Target: Sugar ABC transporter ATP-binding protein (bacterial)
Target sequence: MNESGTPERQSPQAGKKGRSKRVETEILLEKINKSFGSVRALEEVTLCIEKGLTTAIVGDNGSGKSTLIKILSGNLRPDSGSITVGGRRWSRLGIAQALRLGIRTVYQDLSLDNCKNSYENVFLGCERMRGCFLDRAAMRRETEALLRRLEIHIPDLELPVRFLSGGQRQGLAIARALRTPGSALLLDEPTAAMGIRESHQTLELLKRLRAEGVTQVLVSHNIFQVFDAADRIYVMRSGKMVADVMTKSSSPEQLHALILAQENREVAG
Starting binder sequence: SSLSKKEFRKKYKRYIRRIFKDLYPLFFDEDGEKIDEYEENLSAFLDWLVERDGLSEEQRKELEKIFDEVAEEN

The predicted pose of the binder on its target:
């Protein structure tokens, strides 16, 4: 289990087998607080997003997941706490700073332009130019290469994206986010508006990205899906982190039982 | 448990009016001018409320209109 070298964050140890190296932290949130007036949306939230792994954040309605993803993406200033990315510390990330640090977000609404085709969407806001004109051939070629590398099947890149399936649209949004190198991919409810088949395809894509070393944060309300795709699971409730488990060391049933035990303590207390 | 648009607006306008004094510093300075973070705070508050109550995208757009109406009252 334990090897020489720099101690691991969670448990300093002597040598180990299998995974031989300490996992680096990509993003660390420490004691993050956020209120909207008297409403405490986040309370003393601390979490670690490990480089090259998929970290899931799960919670029901009112848990604070949306507030947390806005802070991670630079769309909201926390009231207090710190954000450390790549060893450098900030009191907040702005949108431009988050993008420069390589934090990419795929929102639940995907933010695709339905009237534009696949490569127009992938390059929206950063179009390839040849002189004063769009270089559509370059954008098409680069999009084809990207989709092929990600194993995302879209048979007609000229088709306006409103005619694509939900799964194809999701894959395209992920491809757009991965067009440039980045440090972390944040996914806001990536399977919420999908049937079982499309959800499975999306989860398989996320597992392929993880196998390629892409750092991912998966925000979801579906515990069973996050066990399929994630290495580490944080559970949020009422603005607080109430559980922090490694997928390998737990089961959906054990986590569900832990969540129910927390609910009973809150009702009783 | 579907609310009409009229019932939805009445419910949420009453709610936002009730808490507006507590929200005010997130949106306005001492002189009553919008702070630089106005839009980011509004987006975050609306998204938090949508998450809490399981609201649709259409209802979120309506909440924004409701917020603007309450803000103009104050």

Every structure and every outcome below comes from a structure prediction model; nothing here has been measured in an assay.

## Candidate 1: D47N

Q: The first incumbent is the starting binder itself. If we swap in the D47N variant, does the binder hold onto the target any differently?

A: Not really; it is predicted to bind about as well, so the incumbent stays. Asp47 sits on the binder's helix 2, where it lies against the target's Lys70 and forms a salt bridge with it. Asn47 has no lasting contact with the target, and the model places the binder differently. Asn is close to Asp in size but carries no charge, which probably explains the lost salt bridge. Why the ranking holds up without it is not clear from the contacts.

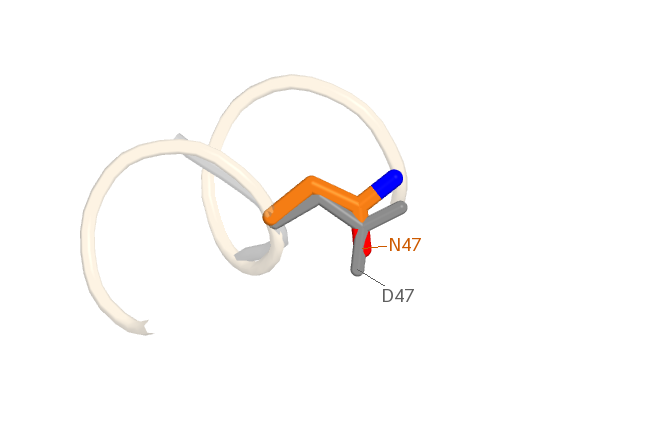
Close-up of D47N, with the old binder laid onto the new pose: old side chain gray, new one orange, and no target residue (blue in these close-ups) near enough to be drawn. Here and below, any dashes link polar atoms that lie close in one sampled model; the discussion ignores those that don't recur across predictions.

## Candidate 2: F45H/E51D

Q: Would you be so kind as to tell me whether the F45H/E51D variant binds the target more tightly or more loosely than the incumbent does?

A: Far more loosely, according to the prediction, and the incumbent stays. Both positions are on helix 2. In the incumbent, Phe45 rests on the target's Phe36, while the side chain of Glu51 hydrogen-bonds to the backbone of target residues Ser63, Gly64, Lys65 and Ser66 and forms a salt bridge with Lys65. With both mutations in place, the model finds no pose it can trust. Asp keeps the negative charge but is shorter than Glu, so it may not reach as well; His is more polar than Phe. The pair cannot show which change matters more.

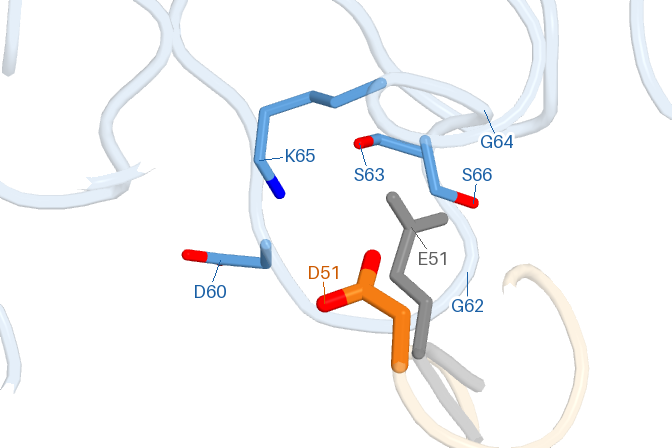
Close-up of E51D, with the variant laid onto the earlier design's pose, showing target residues Asp60, Gly62, Ser63, Gly64, Lys65 and Ser66.

## Candidate 3: F45N

Q: I'm tempted to drop F45N from the panel. Would that mean missing a better binder?

A: No, drop it; binding is predicted to decline, and the incumbent stays. This mutation tests position 45 alone. Phe45 lies against the target's Phe36, but Asn45 turns up in a different pose, against the target's Phe133 and Leu134, with its side chain hydrogen-bonded to the backbone of Leu134. The likely reason is that Asn, small and polar, cannot replace the greasy aromatic surface that Phe offers to Phe36.

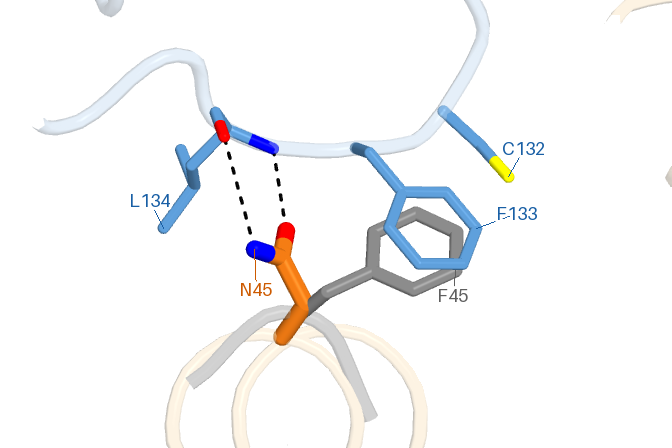
Close-up of F45N, with the old binder laid onto the new pose, showing target residues Cys132, Phe133 and Leu134.

## Candidate 4: L26M

Q: What would you expect if L26M were applied to the binder and then tested against the target?

A: Expect stronger binding, by the model's reckoning; L26M is carried forward and becomes the incumbent. Position 26 is on helix 1, and both Leu26 and Met26 sit against the target's Phe36. Met is also hydrophobic, but longer and unbranched at its tip, so it may suit that aromatic surface a little better. The contacts give only weak support for this: the one other listed change is a small loss, as the binder's Glu51 no longer presses on Ser66.

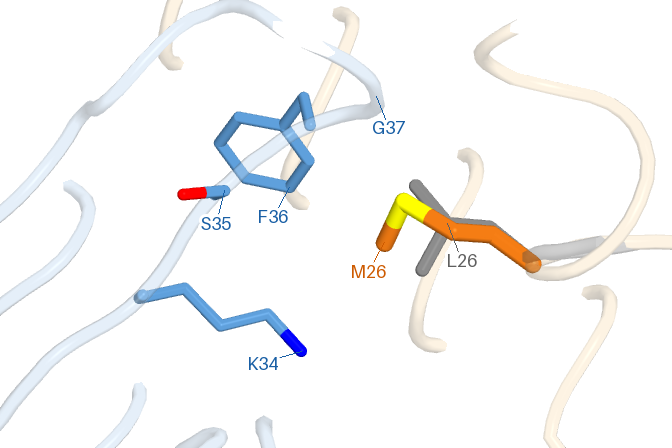
Close-up of L26M, showing target residues Lys34, Ser35, Phe36 and Gly37.

## Candidate 5: A44P

Q: If we swap in the A44P variant, does the binder hold onto the target any differently?

A: Yes, it is predicted to lose its hold by a wide margin, and the incumbent stays. Ala44 lies within helix 2, where its small side chain fits against the target's Phe36, Lys70 and Leu76. With Pro44, the model no longer commits to a binding pose. Proline tends to break or kink a helix when placed inside one, so the likely damage is to the helix that carries much of the interface, not just to one contact.

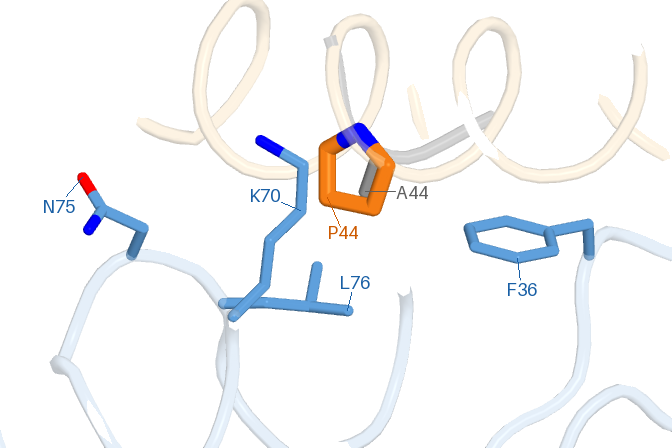
Close-up of A44P, with the variant laid onto the earlier design's pose, showing target residues Phe36, Lys70, Asn75 and Leu76.

## Candidate 6: N41S/A44K

Q: Would you be so kind as to tell me whether the N41S/A44K variant binds more tightly or more loosely than the incumbent does?

A: Much more loosely, the model predicts, so the incumbent stays. Both residues are on helix 2. Asn41 makes only slight contact with the target's Lys34, Phe36 and Leu76, whereas Ala44 fits snugly against Phe36, Lys70 and Leu76. In the variant the binder moves: Ser41 grazes Phe163, and Lys44 lies against Arg162, another positive charge. A long, charged Lys is a poor stand-in for a small Ala, which may be why the original placement is lost, though the two mutations were not tested separately.

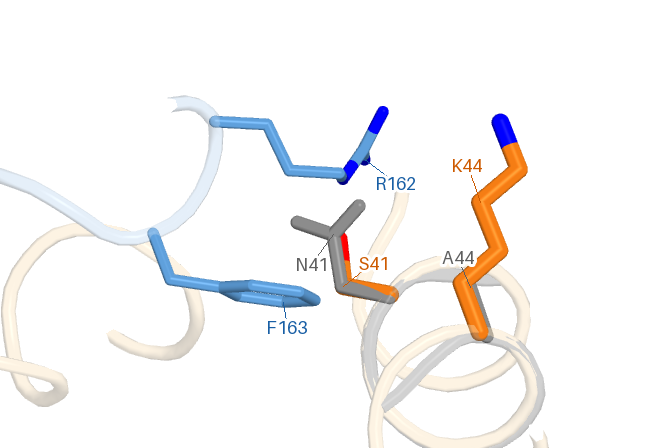
Close-up of N41S/A44K, with the old binder laid onto the new pose, showing target residues Arg162 and Phe163.

## Candidate 7: M26I/E40W

Q: I'm tempted to drop M26I/E40W from the panel. Would that mean missing a better binder?

A: No, drop it; predicted binding falls sharply, and the incumbent stays. Met26, on helix 1, sits against the target's Phe36. Glu40, on helix 2, uses its side chain to hydrogen-bond to the backbone of Arg77 and to form a salt bridge with Arg92. The double variant yields no reliable pose. Trp is bulky and uncharged, so it cannot keep the salt bridge, but Ile26 may contribute to the failure too.

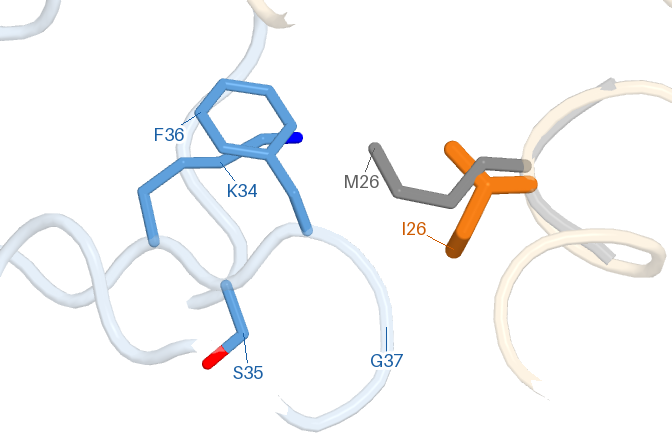
Close-up of M26I, with the variant laid onto the earlier design's pose, showing target residues Lys34, Ser35, Phe36 and Gly37.

## Candidate 8: M26L/R52K

Q: What would you expect if M26L/R52K were applied to the binder and then tested against the target?

A: Expect much weaker binding, on the model's prediction; the incumbent stays. Met26 meets the target's Phe36 from helix 1, and Arg52, on helix 2, lies against Gly62. The variant has no dependable pose. That is hard to explain: Leu26 was present in the starting binder, which did have a predicted interface, and Lys52 keeps Arg's positive charge. The contacts do not account for so large a drop, and the pair does not show where it comes from.

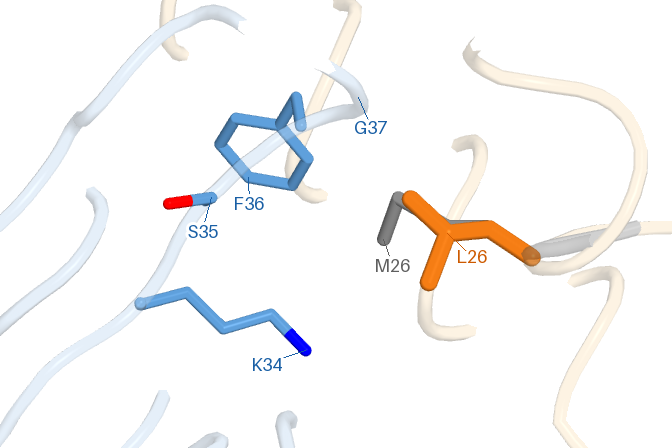
Close-up of M26L, with the variant laid onto the earlier design's pose, showing target residues Lys34, Ser35, Phe36 and Gly37.

## Candidate 9: G54N

Q: If we swap in the G54N variant, does the binder hold onto the target any differently?

A: Yes, it is predicted to hold on better, and G54N joins L26M in the new incumbent. Position 54 is in a loop of the binder, at the edge of the interface. Gly54 just grazes the target's Asn61, and so does Asn54. Asn adds a polar side chain near a polar neighbor, but with the contact as slight as before, the listed contacts do not explain the gain.

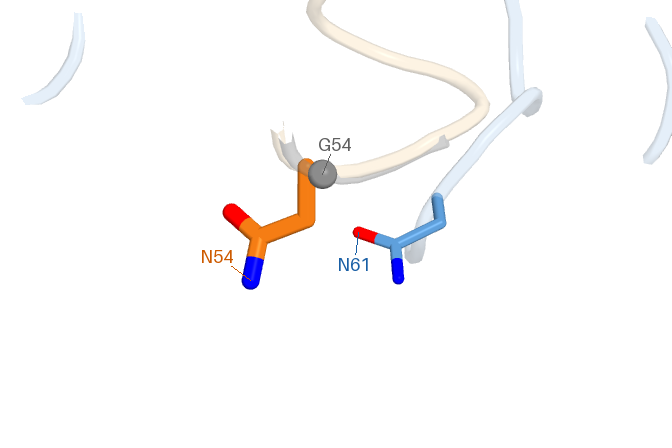
Close-up of G54N, showing target residue Asn61.

## Candidate 10: E40A/F45L

Q: Would you be so kind as to tell me whether the E40A/F45L variant binds more tightly or more loosely than the incumbent does?

A: Far more loosely, as predicted, and the incumbent stays. Both positions are on helix 2. Glu40 lies against the target's Asn75 and Leu76, hydrogen-bonds through its side chain to the backbone of Arg77, and forms a salt bridge with Arg92; Phe45 covers Phe36. After both mutations, the model cannot place the binder with confidence. Ala has neither the charge nor the reach for Glu40's polar contacts, and Leu is hydrophobic but lacks an aromatic ring. Either loss, or both, could be responsible.

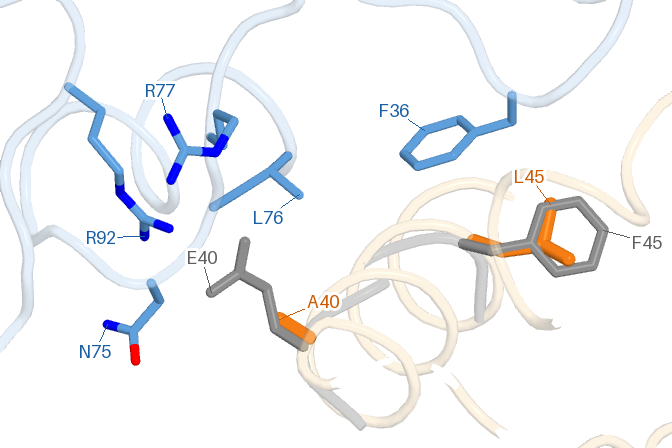
Close-up of E40A/F45L, with the variant laid onto the earlier design's pose, showing target residues Phe36, Asn75, Leu76, Arg77 and Arg92.

## Candidate 11: S43K/A44E

Q: I'm tempted to drop S43K/A44E from the panel. Would that mean missing a better binder?

A: No, drop it; binding is predicted to weaken, and the incumbent stays. These neighbors are on helix 2. Ser43 hydrogen-bonds to the target's Lys70, and Ala44 fits against Phe36, Lys70 and Leu76. In the variant the binder takes a different pose, where Lys43 has no lasting target contact and Glu44 forms a salt bridge with Arg162. A Lys at position 43 would bring a second positive charge toward Lys70, which may disfavor the original pose. The new salt bridge does not make up the difference, and the two mutations cannot be told apart.

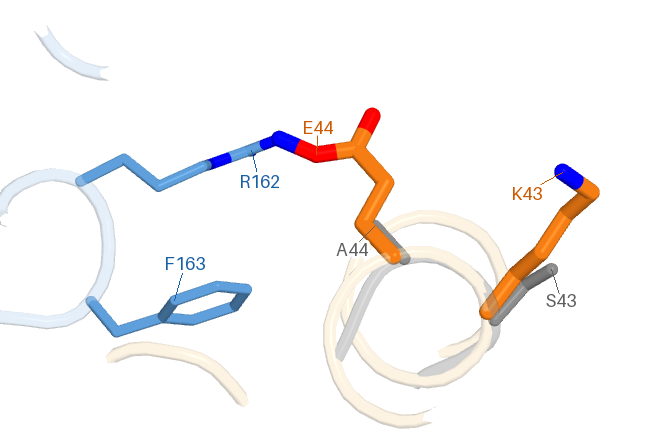
Close-up of S43K/A44E, with the old binder laid onto the new pose, showing target residues Arg162 and Phe163.

## Candidate 12: D22N

Q: What would you expect if D22N were applied to the binder and then tested against the target?

A: Expect far weaker binding, if the prediction holds; the incumbent stays. Asp22, on helix 1, lies against the target's Gly37 and hydrogen-bonds to Ser38. With Asn22, no trustworthy pose emerges. The two side chains are similar in size, so the missing negative charge is the obvious suspect. Still, Asn can also hydrogen-bond, and Asp22 has no salt bridge here, so the contacts do not fully explain the size of the loss.

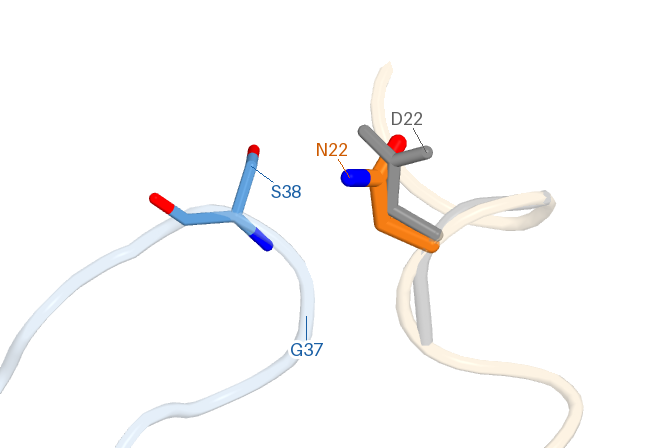
Close-up of D22N, with the variant laid onto the earlier design's pose, showing target residues Gly37 and Ser38.

## Candidate 13: R52A/S56T

Q: If we swap in the R52A/S56T variant, does the binder hold onto the target any differently?

A: Yes, the model expects it to hold on better, and both mutations are carried into the new incumbent. Arg52, near the end of helix 2, lies against the target's Gly62; the much smaller Ala52 only skims Asn61 and Gly62. Position 56 is in a loop and has no lasting target contact before or after. Elsewhere, the binder's Glu51 gains a hydrogen bond to Ser66, while Asp22 loses its own to Ser38. Arg's bulk may simply not be needed beside Gly62, but the contact changes are mixed and the credit cannot be divided.

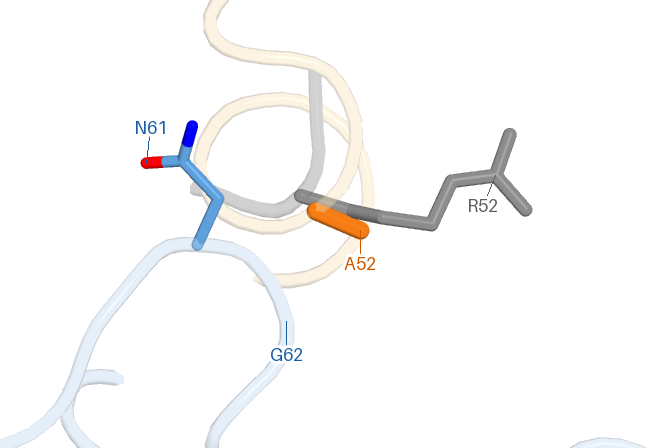
Close-up of R52A, showing target residues Asn61 and Gly62.

## Candidate 14: R14K

Q: Would you be so kind as to tell me whether the R14K variant binds more tightly or more loosely than the incumbent does?

A: Neither; it is predicted to bind about as well, and the incumbent stays. Position 14 is on helix 1, and neither Arg14 nor Lys14 makes a lasting contact with the target. Swapping one positively charged residue for another away from the interface would be expected to change little.

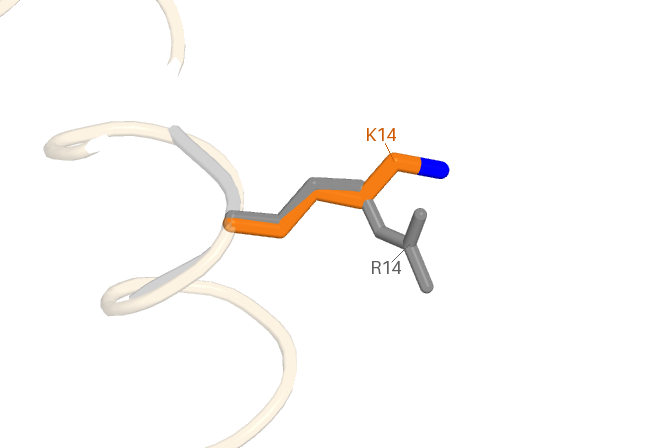
Close-up of R14K, with no target residue near enough to be drawn.

## The overall best

Q: Which design finishes as the incumbent?

A: The starting binder with L26M, G54N, R52A and S56T. It is predicted to bind far better than the starting binder.

Final binder sequence: SSLSKKEFRKKYKRYIRRIFKDLYPMFFDEDGEKIDEYEENLSAFLDWLVEADNLTEEQRKELEKIFDEVAEEN

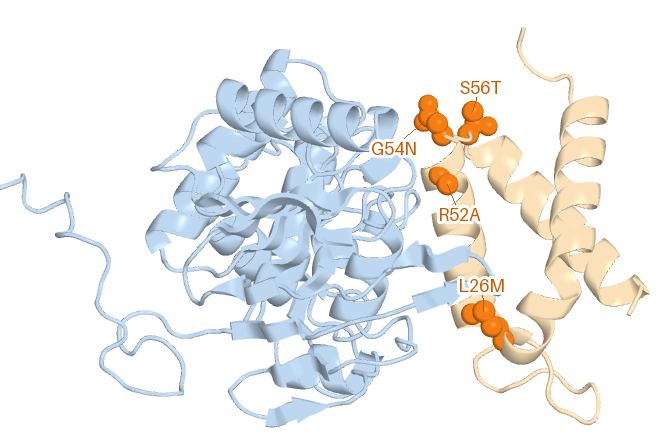
The whole final complex, with the target pale blue, the binder pale orange, and the side chains that differ from the start shown as orange spheres.

## What this target wants from a binder

Q: What do the predictions favor at each part of the interface?

A: They favor a hydrophobic cluster around the target's Phe36, formed by the binder's Leu23, Met26, Ala44, Phe45 and Trp48. Position 45 seems to want an aromatic, hydrophobic side chain: Asn alone does worse, and His and Leu each fail alongside a second mutation. Met is favored over Leu at 26, while Ile there failed only in a pair. Position 44 seems to want something small. Pro is strongly disfavored, and Lys and Glu both appear in weaker pairs with shifted poses. Leu23 and Trp48 were never varied, so their importance is inferred from contacts alone.

Around that cluster, the predictions favor polar and acidic side chains. Glu40 reaches Arg77 and Arg92, and both pairs that replace it fail badly. Glu51 serves the loop from Ser63 to Ser66, and even the shorter Asp is suspect, though it was tested only with F45H. Asp22, beside Gly37, tolerates Asn poorly. Ser43 and Asp47 both engage Lys70, yet D47N costs little overall, so a visible salt bridge is not always decisive.

At the edge, near Asn61 and Gly62, Asn54 is favored over Gly, and a small Ala52 is acceptable, at least together with S56T. The main things to avoid are proline within helix 2, long charged side chains at position 44, and the loss of acidic groups at 22 and 40.